A minibinder against a Janthinobacterium acetyltransferase

The target, a GCN5 family acetyltransferase from Janthinobacterium sp. 1_2014MBL_MicDiv: MKNITVEYRHNFPLDPVDVVRVFDQSGIKRPTDNLPRIARMFAAPCLLLSAWVDNELVGLSRSLTDYAYCCYLSDLAVNRQYQGLGIGKELVKRTQAIIGDEVSLILLAAPDAMSYYPTLDFELAGNAYVVRRKR

The starting binder, 76 residues long: SPEAEREAEAYMREIAEELREQGRPEVAERLEAEGEEEIKRVAAVFAEGGYTAEQLVEYMKMKLERLARKLVEASQ

Backbone model:
Amino acid sequence: MKNITVEYRHNFPLDPVDVVRVFDQSGIKRPTDNLPRIARMFAAPCLLLSAWVDNELVGLSRSLTDYAYCCYLSDLAVNRQYQGLGIGKELVKRTQAIIGDEVSLILLAAPDAMSYYPTLDFELAGNAYVVRRKR
Amino acid sequence: SPEAEREAEAYMREIAEELREQGRPEVAERLEAEGEEEIKRVAAVFAEGGYTAEQLVEYMKMKLERLARKLVEASQ
Repeated sequence: MKNITVEYRHNFPLDPVDVVRVFDQSGIKRPTDNLPRIARMFAAPCLLLSAWVDNELVGLSRSLTDYAYCCYLSDLAVNRQYQGLGIGKELVKRTQAIIGDEVSLILLAAPDAMSYYPTLDFELAGNAYVVRRKR
Repeated sequence: SPEAEREAEAYMREIAEELREQGRPEVAERLEAEGEEEIKRVAAVFAEGGYTAEQLVEYMKMKLERLARKLVEASQ
């Protein structure tokens, strides 16, 4: 049986073109038709983890954190062809390891991911409020 | 990194030579032209560092391989 080796990188800079490709391949809803906006998102200070197979970017997690209290996991995206291999779980586990146990890890799940995050020990927060972006 | 760019250019020429040996000189020429532009673009994206020279070379080689595959498919 063929073994797939996944390499993970921490804060390795990503070409926005490759980010757009992974977002589209993952099915995550992001403004991938606006490359300057994607570039601006990834140029901001963030906790960036990436997953690679044969030097191809196949997954990423981008989080915003102060490393002291809170961490917002904004993007978790894995190429559909590589889903089911535990890459998303590993990206989350590495995020948790980096931020430590004094920092809350927070995210908003897409509707089709509501059953996924409890398997990673996330609990549903009943006290979250949001003002939606208009674009 | 000038060194990473030179290594990526050498790799590009290896791919182009293989394409010419396979009877695809027009694809090789397009790869050389578009690949040179891609190497410059990627180098500019990462001009501020944050990576090793080996990582940058590997990234550039991956980009060139993908470009070559795309150009071959477009030529069929």

The site combines a target loop carrying Phe12, Pro13, Leu14 and Asp15 with a neighboring patch around Trp52, Asn55 and Glu56. From the binder's second helix, Phe46 rests on target residues 13 to 15, while Arg41 pairs with target Asp15 and Glu38 sits near that same acid. Binder Tyr51, in the following loop, covers target Pro13. The third helix supplies Tyr59 and Met62, which both meet target Trp52, and Lys63 and Arg66, which reach the target's acidic side chains.

All structures and binding effects described here come from computation, not experiment. Mutations always refer to the binder, and each candidate is built on and compared with the current lead, initially the starting design.

Candidate 1 carries R41L/F46L/E58D/R66S. Arg41 and Arg66 form salt bridges with target Asp15 and Glu56, respectively, Phe46 lies against target Pro13, Leu14 and Asp15, and Glu58 has no consistent partner. The candidate is a poorer predicted binder and is set aside. It has no reliable placement on the target, so its contacts cannot be read. Removing two charge pairs while shrinking an aromatic contact is a plausible cause, though the four effects cannot be separated.

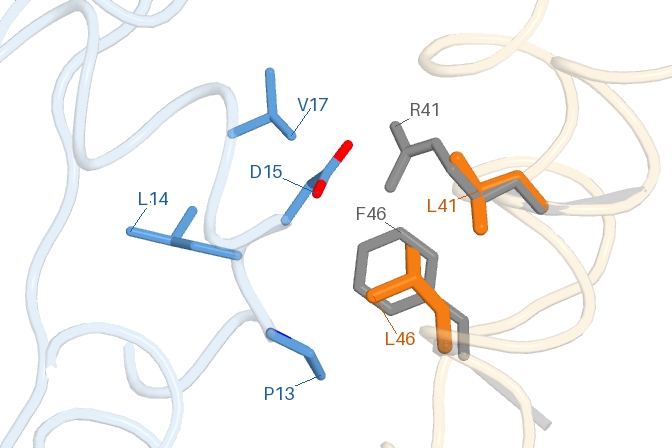
F46L and R41L are overlaid near target Pro13, Leu14 and Asp15, with old side chains in gray, new ones in orange and target residues in blue. Only one of the repeated predictions is pictured each time, with dashes for its possible hydrogen bonds; some don't hold up in repeat predictions, and the text doesn't count them.

Candidate 2 introduces A4V/E32L/Q55N. Ala4 and Glu32 make no regular contact with the target, and Gln55 only grazes target Phe12. Together the mutations are predicted to stabilize the complex, and this becomes the current lead. Binder Asn55 now hydrogen-bonds to the backbone of target His10 and Asn11. Binder Tyr51 gains contact with target Asn11, and Arg66 adds a salt bridge to target Asp18 and a hydrogen bond to the backbone of target Asn55. Binder Tyr59 and Glu38 lose their contacts with target Asp15. The shorter amide may suit the loop's exposed backbone, but Val4 and Leu32, though away from the interface, could also contribute.

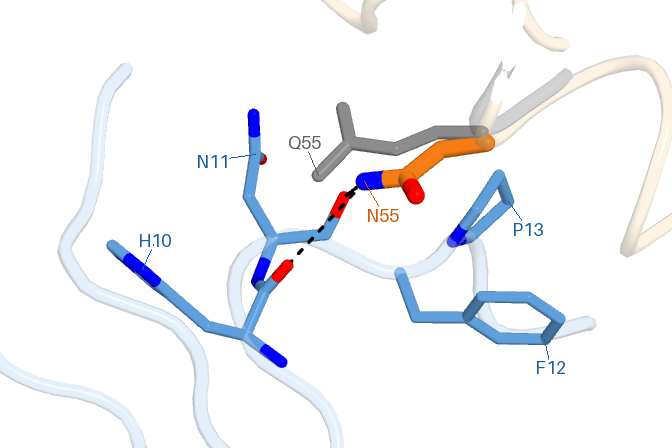
Q55N is shown beside target His10, Asn11, Phe12 and Pro13.

Candidate 3 tests Y51F/M62F/R66A. Tyr51 covers target Asn11 and Pro13, and Met62 nestles among target Phe12, Trp52 and Asn55. Arg66 engages target Asp18, Glu56 and the Asn55 backbone. The result is a much poorer predicted binder, with no trustworthy docking arrangement. Alanine cannot replace the arginine's polar bonds, a rigid ring may fit badly where flexible methionine sat, and the tyrosine hydroxyl is gone too. Any of these could matter.

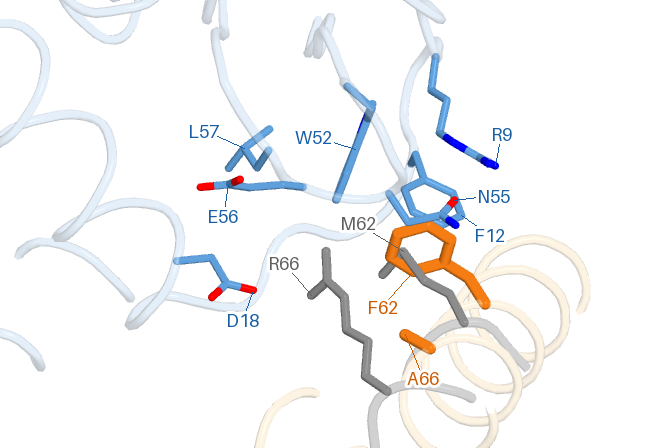
M62F and R66A are shown with target Phe12, Asp18, Trp52, Asn55 and Glu56.

Candidate 4 makes the mutations R24L/E38Q/L56I. Of the three original residues, only Leu56 reaches the target with any regularity, brushing Pro13. This combination is predicted to destabilize the complex severely, leaving the binder's position uncertain. The contacts do not explain so large an effect. An indirect cause is possible, such as the β-branched isoleucine disturbing the packing of the third helix.

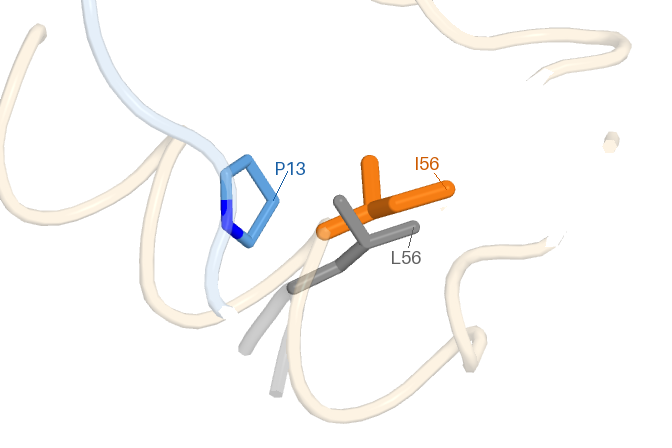
L56I is shown next to target Pro13.

Candidate 5 combines E18R/E36R/N55Q/R69K. Binder Asn55 bonds to the backbone of target His10 and Asn11, while the other three residues have no steady partner on the target. The candidate is a poorer predicted binder, and its binding mode is unresolved. Returning to glutamine probably gives up those backbone bonds, which fits the picture from candidate 2. Two charge reversals come with it, however, so position 55 is not tested alone.

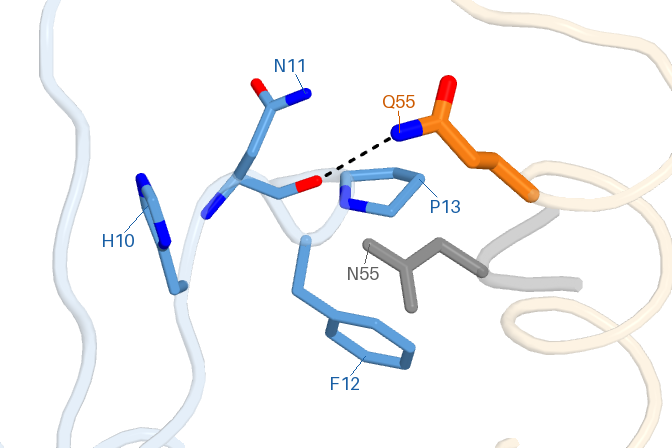
N55Q is shown against target residues His10 to Pro13.

Candidate 6 has L56V/E58N/R66Y. Leu56 lightly contacts target Pro13, Glu58 leans on target Phe12, and Arg66 bridges target Asp18 and Glu56 while bonding to the target Asn55 backbone. The mutations are predicted to destabilize the complex strongly, and no dependable pose emerges. Tyrosine has no positive charge to offer the two acids, which is a likely cost. Valine and asparagine also favor helices less than the residues they replace.

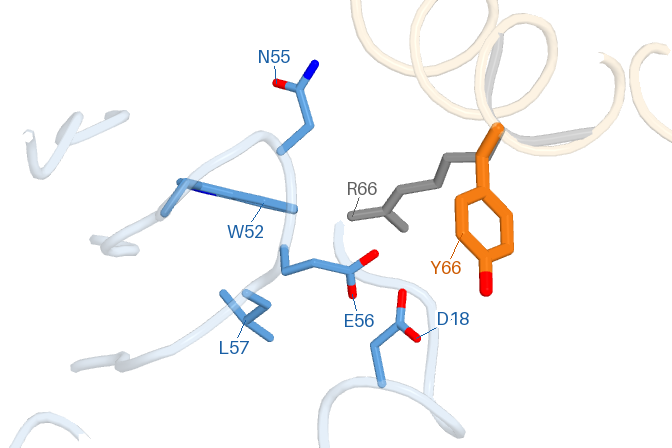
R66Y is overlaid near target Asp18, Trp52, Asn55 and Glu56.

Candidate 7 carries Y51W alone, replacing the loop tyrosine that lies over target Asn11 and Pro13. This one mutation gives a far poorer predicted binder that cannot be placed with confidence. Aromatic rings often stack well on proline, but aromatic character is evidently not enough here. The larger indole may not fit against the target loop, or the tyrosine hydroxyl may have a role that the contacts do not reveal.

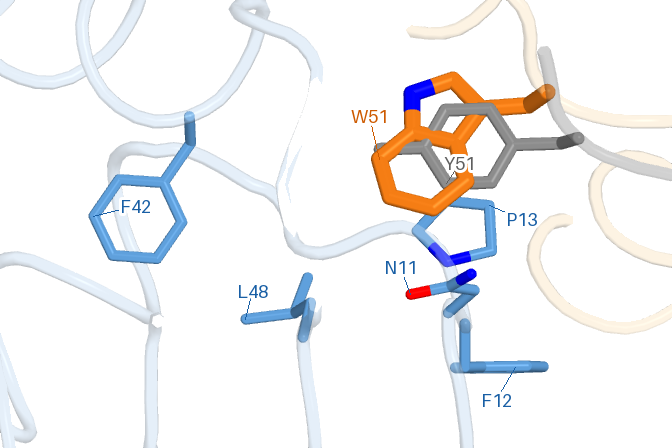
Y51W is shown with target Asn11, Phe12, Pro13, Phe42 and Leu48.

Candidate 8 is another single mutation, E65I, at a glutamate that just reaches target Asn55. It is predicted to destabilize the complex, and the model no longer settles on a clear interface. Such a marginal contact hardly accounts for the loss. Perhaps this edge position prefers a polar, helix-friendly side chain to a branched hydrophobic one.

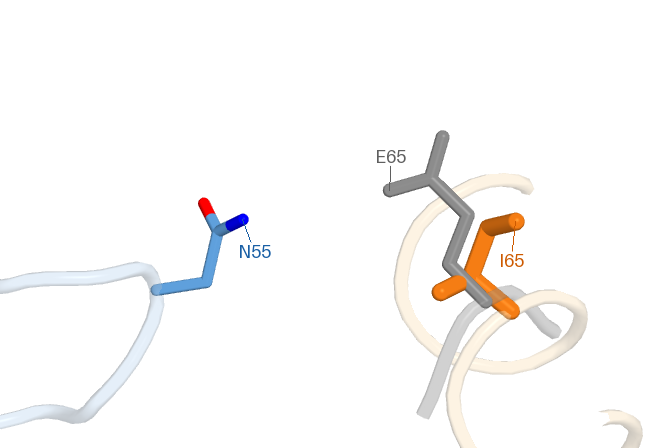
E65I is shown beside target Asn55.

Candidate 9 tries R66K. The arginine forms salt bridges with target Asp18 and Glu56 and a hydrogen bond to the backbone of target Asn55. The lysine version is a better predicted binder and takes over as the current lead. Lys66 keeps the Glu56 bridge and the backbone bond, gives up Asp18, and lies against target Asn55. Binder Tyr51 also extends its contact to target Phe12. The gain belongs to this mutation alone. It suggests that a compact charged tip suits the Asn55–Glu56 corner, and that fit there matters more than a second salt bridge.

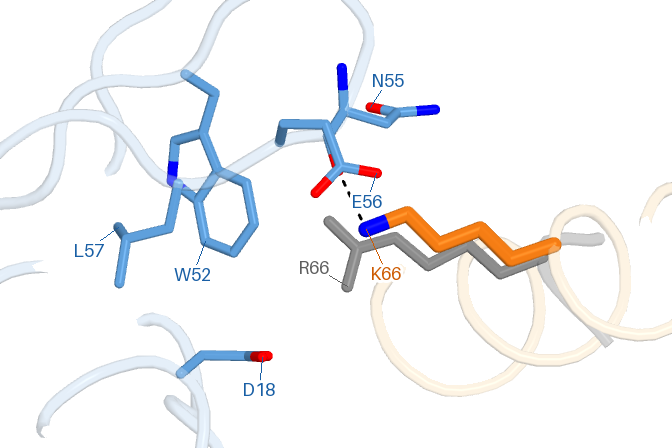
R66K is shown among target Asp18, Trp52, Asn55 and Glu56.

Candidate 10 brings in G50S/E58M/K66Y. The backbone of Gly50 hydrogen-bonds to target Asn11, Glu58 rests against target Phe12, and Lys66 holds target Asn55 and Glu56. A much poorer predicted binder results, without a credible bound arrangement. As in candidate 6, tyrosine at position 66 removes the charge facing target Glu56. Serine may also strain a loop conformation that glycine adopts easily, and the effect of methionine cannot be judged separately.

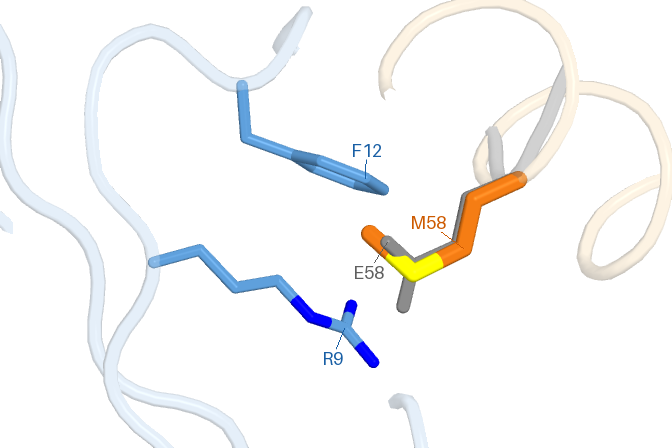
E58M is overlaid near target Arg9 and Phe12.

Candidate 11 contains R41N/F46A/L56F/K66R. Arg41 pairs with target Asp15, Phe46 covers target Pro13 and Leu14, Leu56 skims target Pro13, and Lys66 engages target Asn55 and Glu56. The set is predicted to destabilize the complex greatly, and the docking becomes ambiguous. Restoring arginine undoes the previous gain, but earlier leads docked with it, so the other mutations probably contribute. Alanine at 46 removes most of a nonpolar contact, and phenylalanine at 56 may crowd its neighbors.

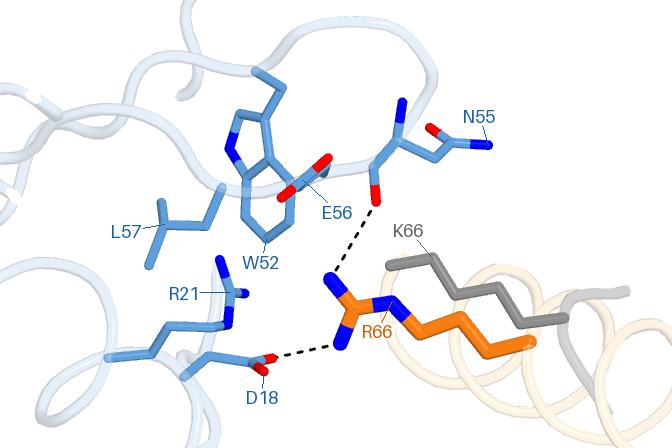
K66R is shown with target Asp18, Arg21, Trp52, Asn55 and Glu56.

Candidate 12 applies F46L/Y51G/E65I. Phe46 and Tyr51 together cover the target loop from Asn11 to Leu14, and Glu65 sits at the fringe of target Asn55. This is a far poorer predicted binder, for which no contacts can be assigned reliably. E65I was already unfavorable alone, and losing both rings probably adds to the damage by uncovering target Pro13.

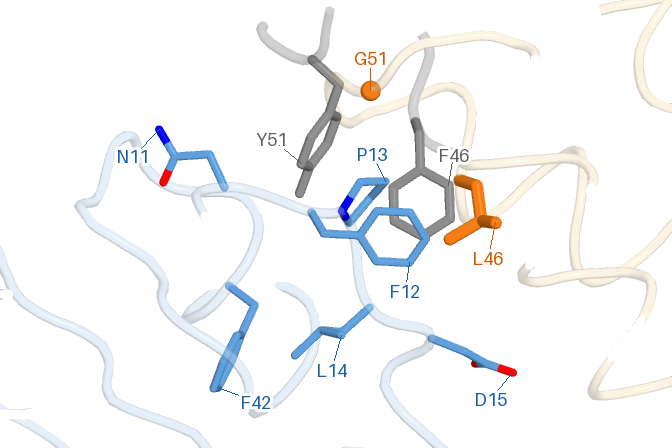
Y51G and F46L are shown along target residues Asn11 to Asp15.

Candidate 13 carries Q22E/L31V/V45R/E58D. Glu58 lies against target Phe12, and the other three residues have no persistent target contact. These mutations are predicted to stabilize the complex, making this the current lead. Arg45 just reaches target Pro16, Asp58 keeps only a light touch on target Phe12, and binder Arg41 loses its bridge to target Asp15. These contacts do not readily explain the gain, although a new positive charge near the target's acidic loop may help. E58D also appeared in candidate 1, so that loss need not have been its doing.

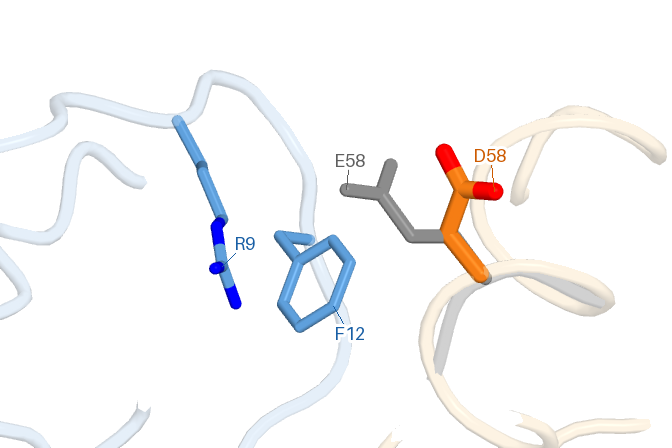
E58D is shown near target Arg9 and Phe12.

Candidate 14 makes E38A/V42A/E48S, at three positions with no regular target contact. It is a better predicted binder and replaces the current lead. None of the new side chains engages the target either, so any explanation is indirect. Removing two glutamates may ease repulsion from an acidic site, and alanine favors a helix more than valine does.

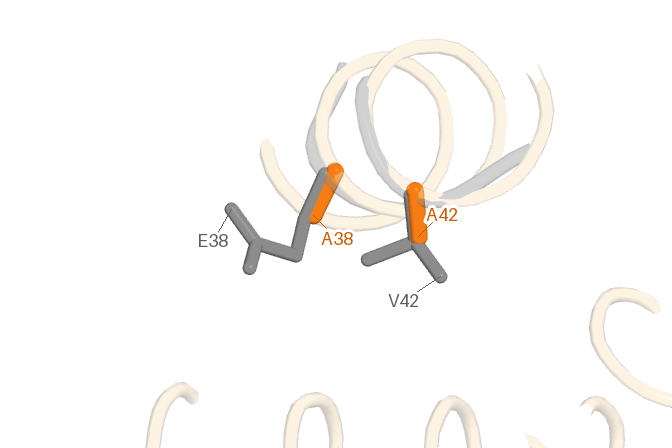
E38A and V42A are shown on the binder, with no target residue close enough to be drawn.

Candidate 15 introduces F46D/M62E/K63N. Phe46 contacts target Pro13 and Leu14, Met62 fits against target Phe12, Trp52 and Asn55, and Lys63 pairs with target Asp15. The mutations are predicted to destabilize the complex drastically, and no convincing pose remains. The likely reason is that two carboxylates now face largely nonpolar surfaces, while a positive partner for target Asp15 disappears.

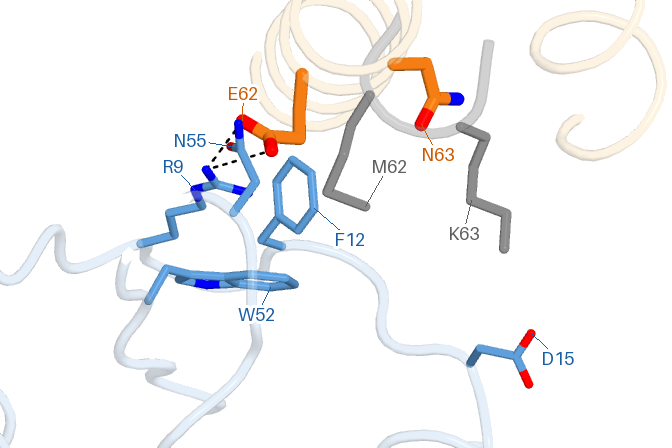
M62E and K63N are shown with target Phe12, Asp15, Trp52 and Asn55.

Candidate 16 tests T52L by itself, at a loop threonine that makes only glancing contact with target Asn11. The leucine variant is a much poorer predicted binder, with no well-defined position on the target. The lost contact seems too slight to explain this. Threonine just ahead of a helix often caps it through its hydroxyl, so leucine may unsettle the start of the third helix and the neighboring Gly50 and Tyr51.

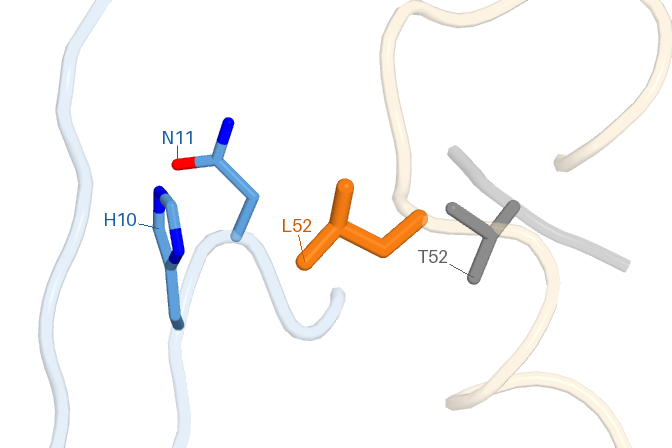
T52L is shown beside target His10 and Asn11.

The best design overall is candidate 14, which accumulates the mutations of candidates 2, 9, 13 and 14. It is a far better predicted binder than the starting design, and its interface is modelled with confidence. In this structure, binder Arg45 forms a salt bridge with target Asp15.

Its sequence: SPEVEREAEAYMREIAEELREEGRPEVAERVLAEGEEAIKRAAARFASGGYTAENLVDYMKMKLEKLARKLVEASQ

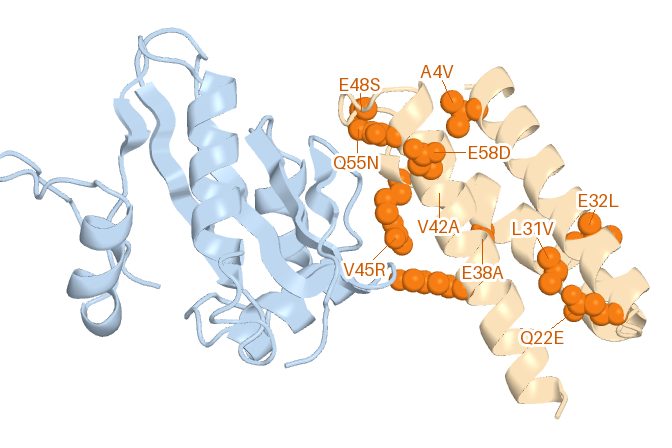
The final complex is shown with the target in pale blue, the binder in pale orange and the side chains that differ from the start as orange spheres.

The predictions favor a binder that covers the target's Phe12–Pro13–Leu14 stretch with aromatic rings, here Phe46, Tyr51 and Tyr59, and sets a flexible nonpolar Met62 between target Phe12 and Trp52. They also favor hydrogen bonds to the target's His10–Asn11 segment, supplied by the short amide of binder Asn55 and the backbone of Gly50. The target's acids are matched with positive charge: Arg45 and Lys63 for Asp15, and lysine in preference to arginine at position 66 for Glu56 and the adjacent backbone.

The clearest things to avoid, each tested alone, are tryptophan at binder position 51, leucine at 52 and isoleucine at 65. Smaller or acidic residues at 46, replacements for Met62 or Leu56, and uncharged residues at 66 also appear only in poorer predicted binders, but always alongside other mutations, so those cautions are less certain.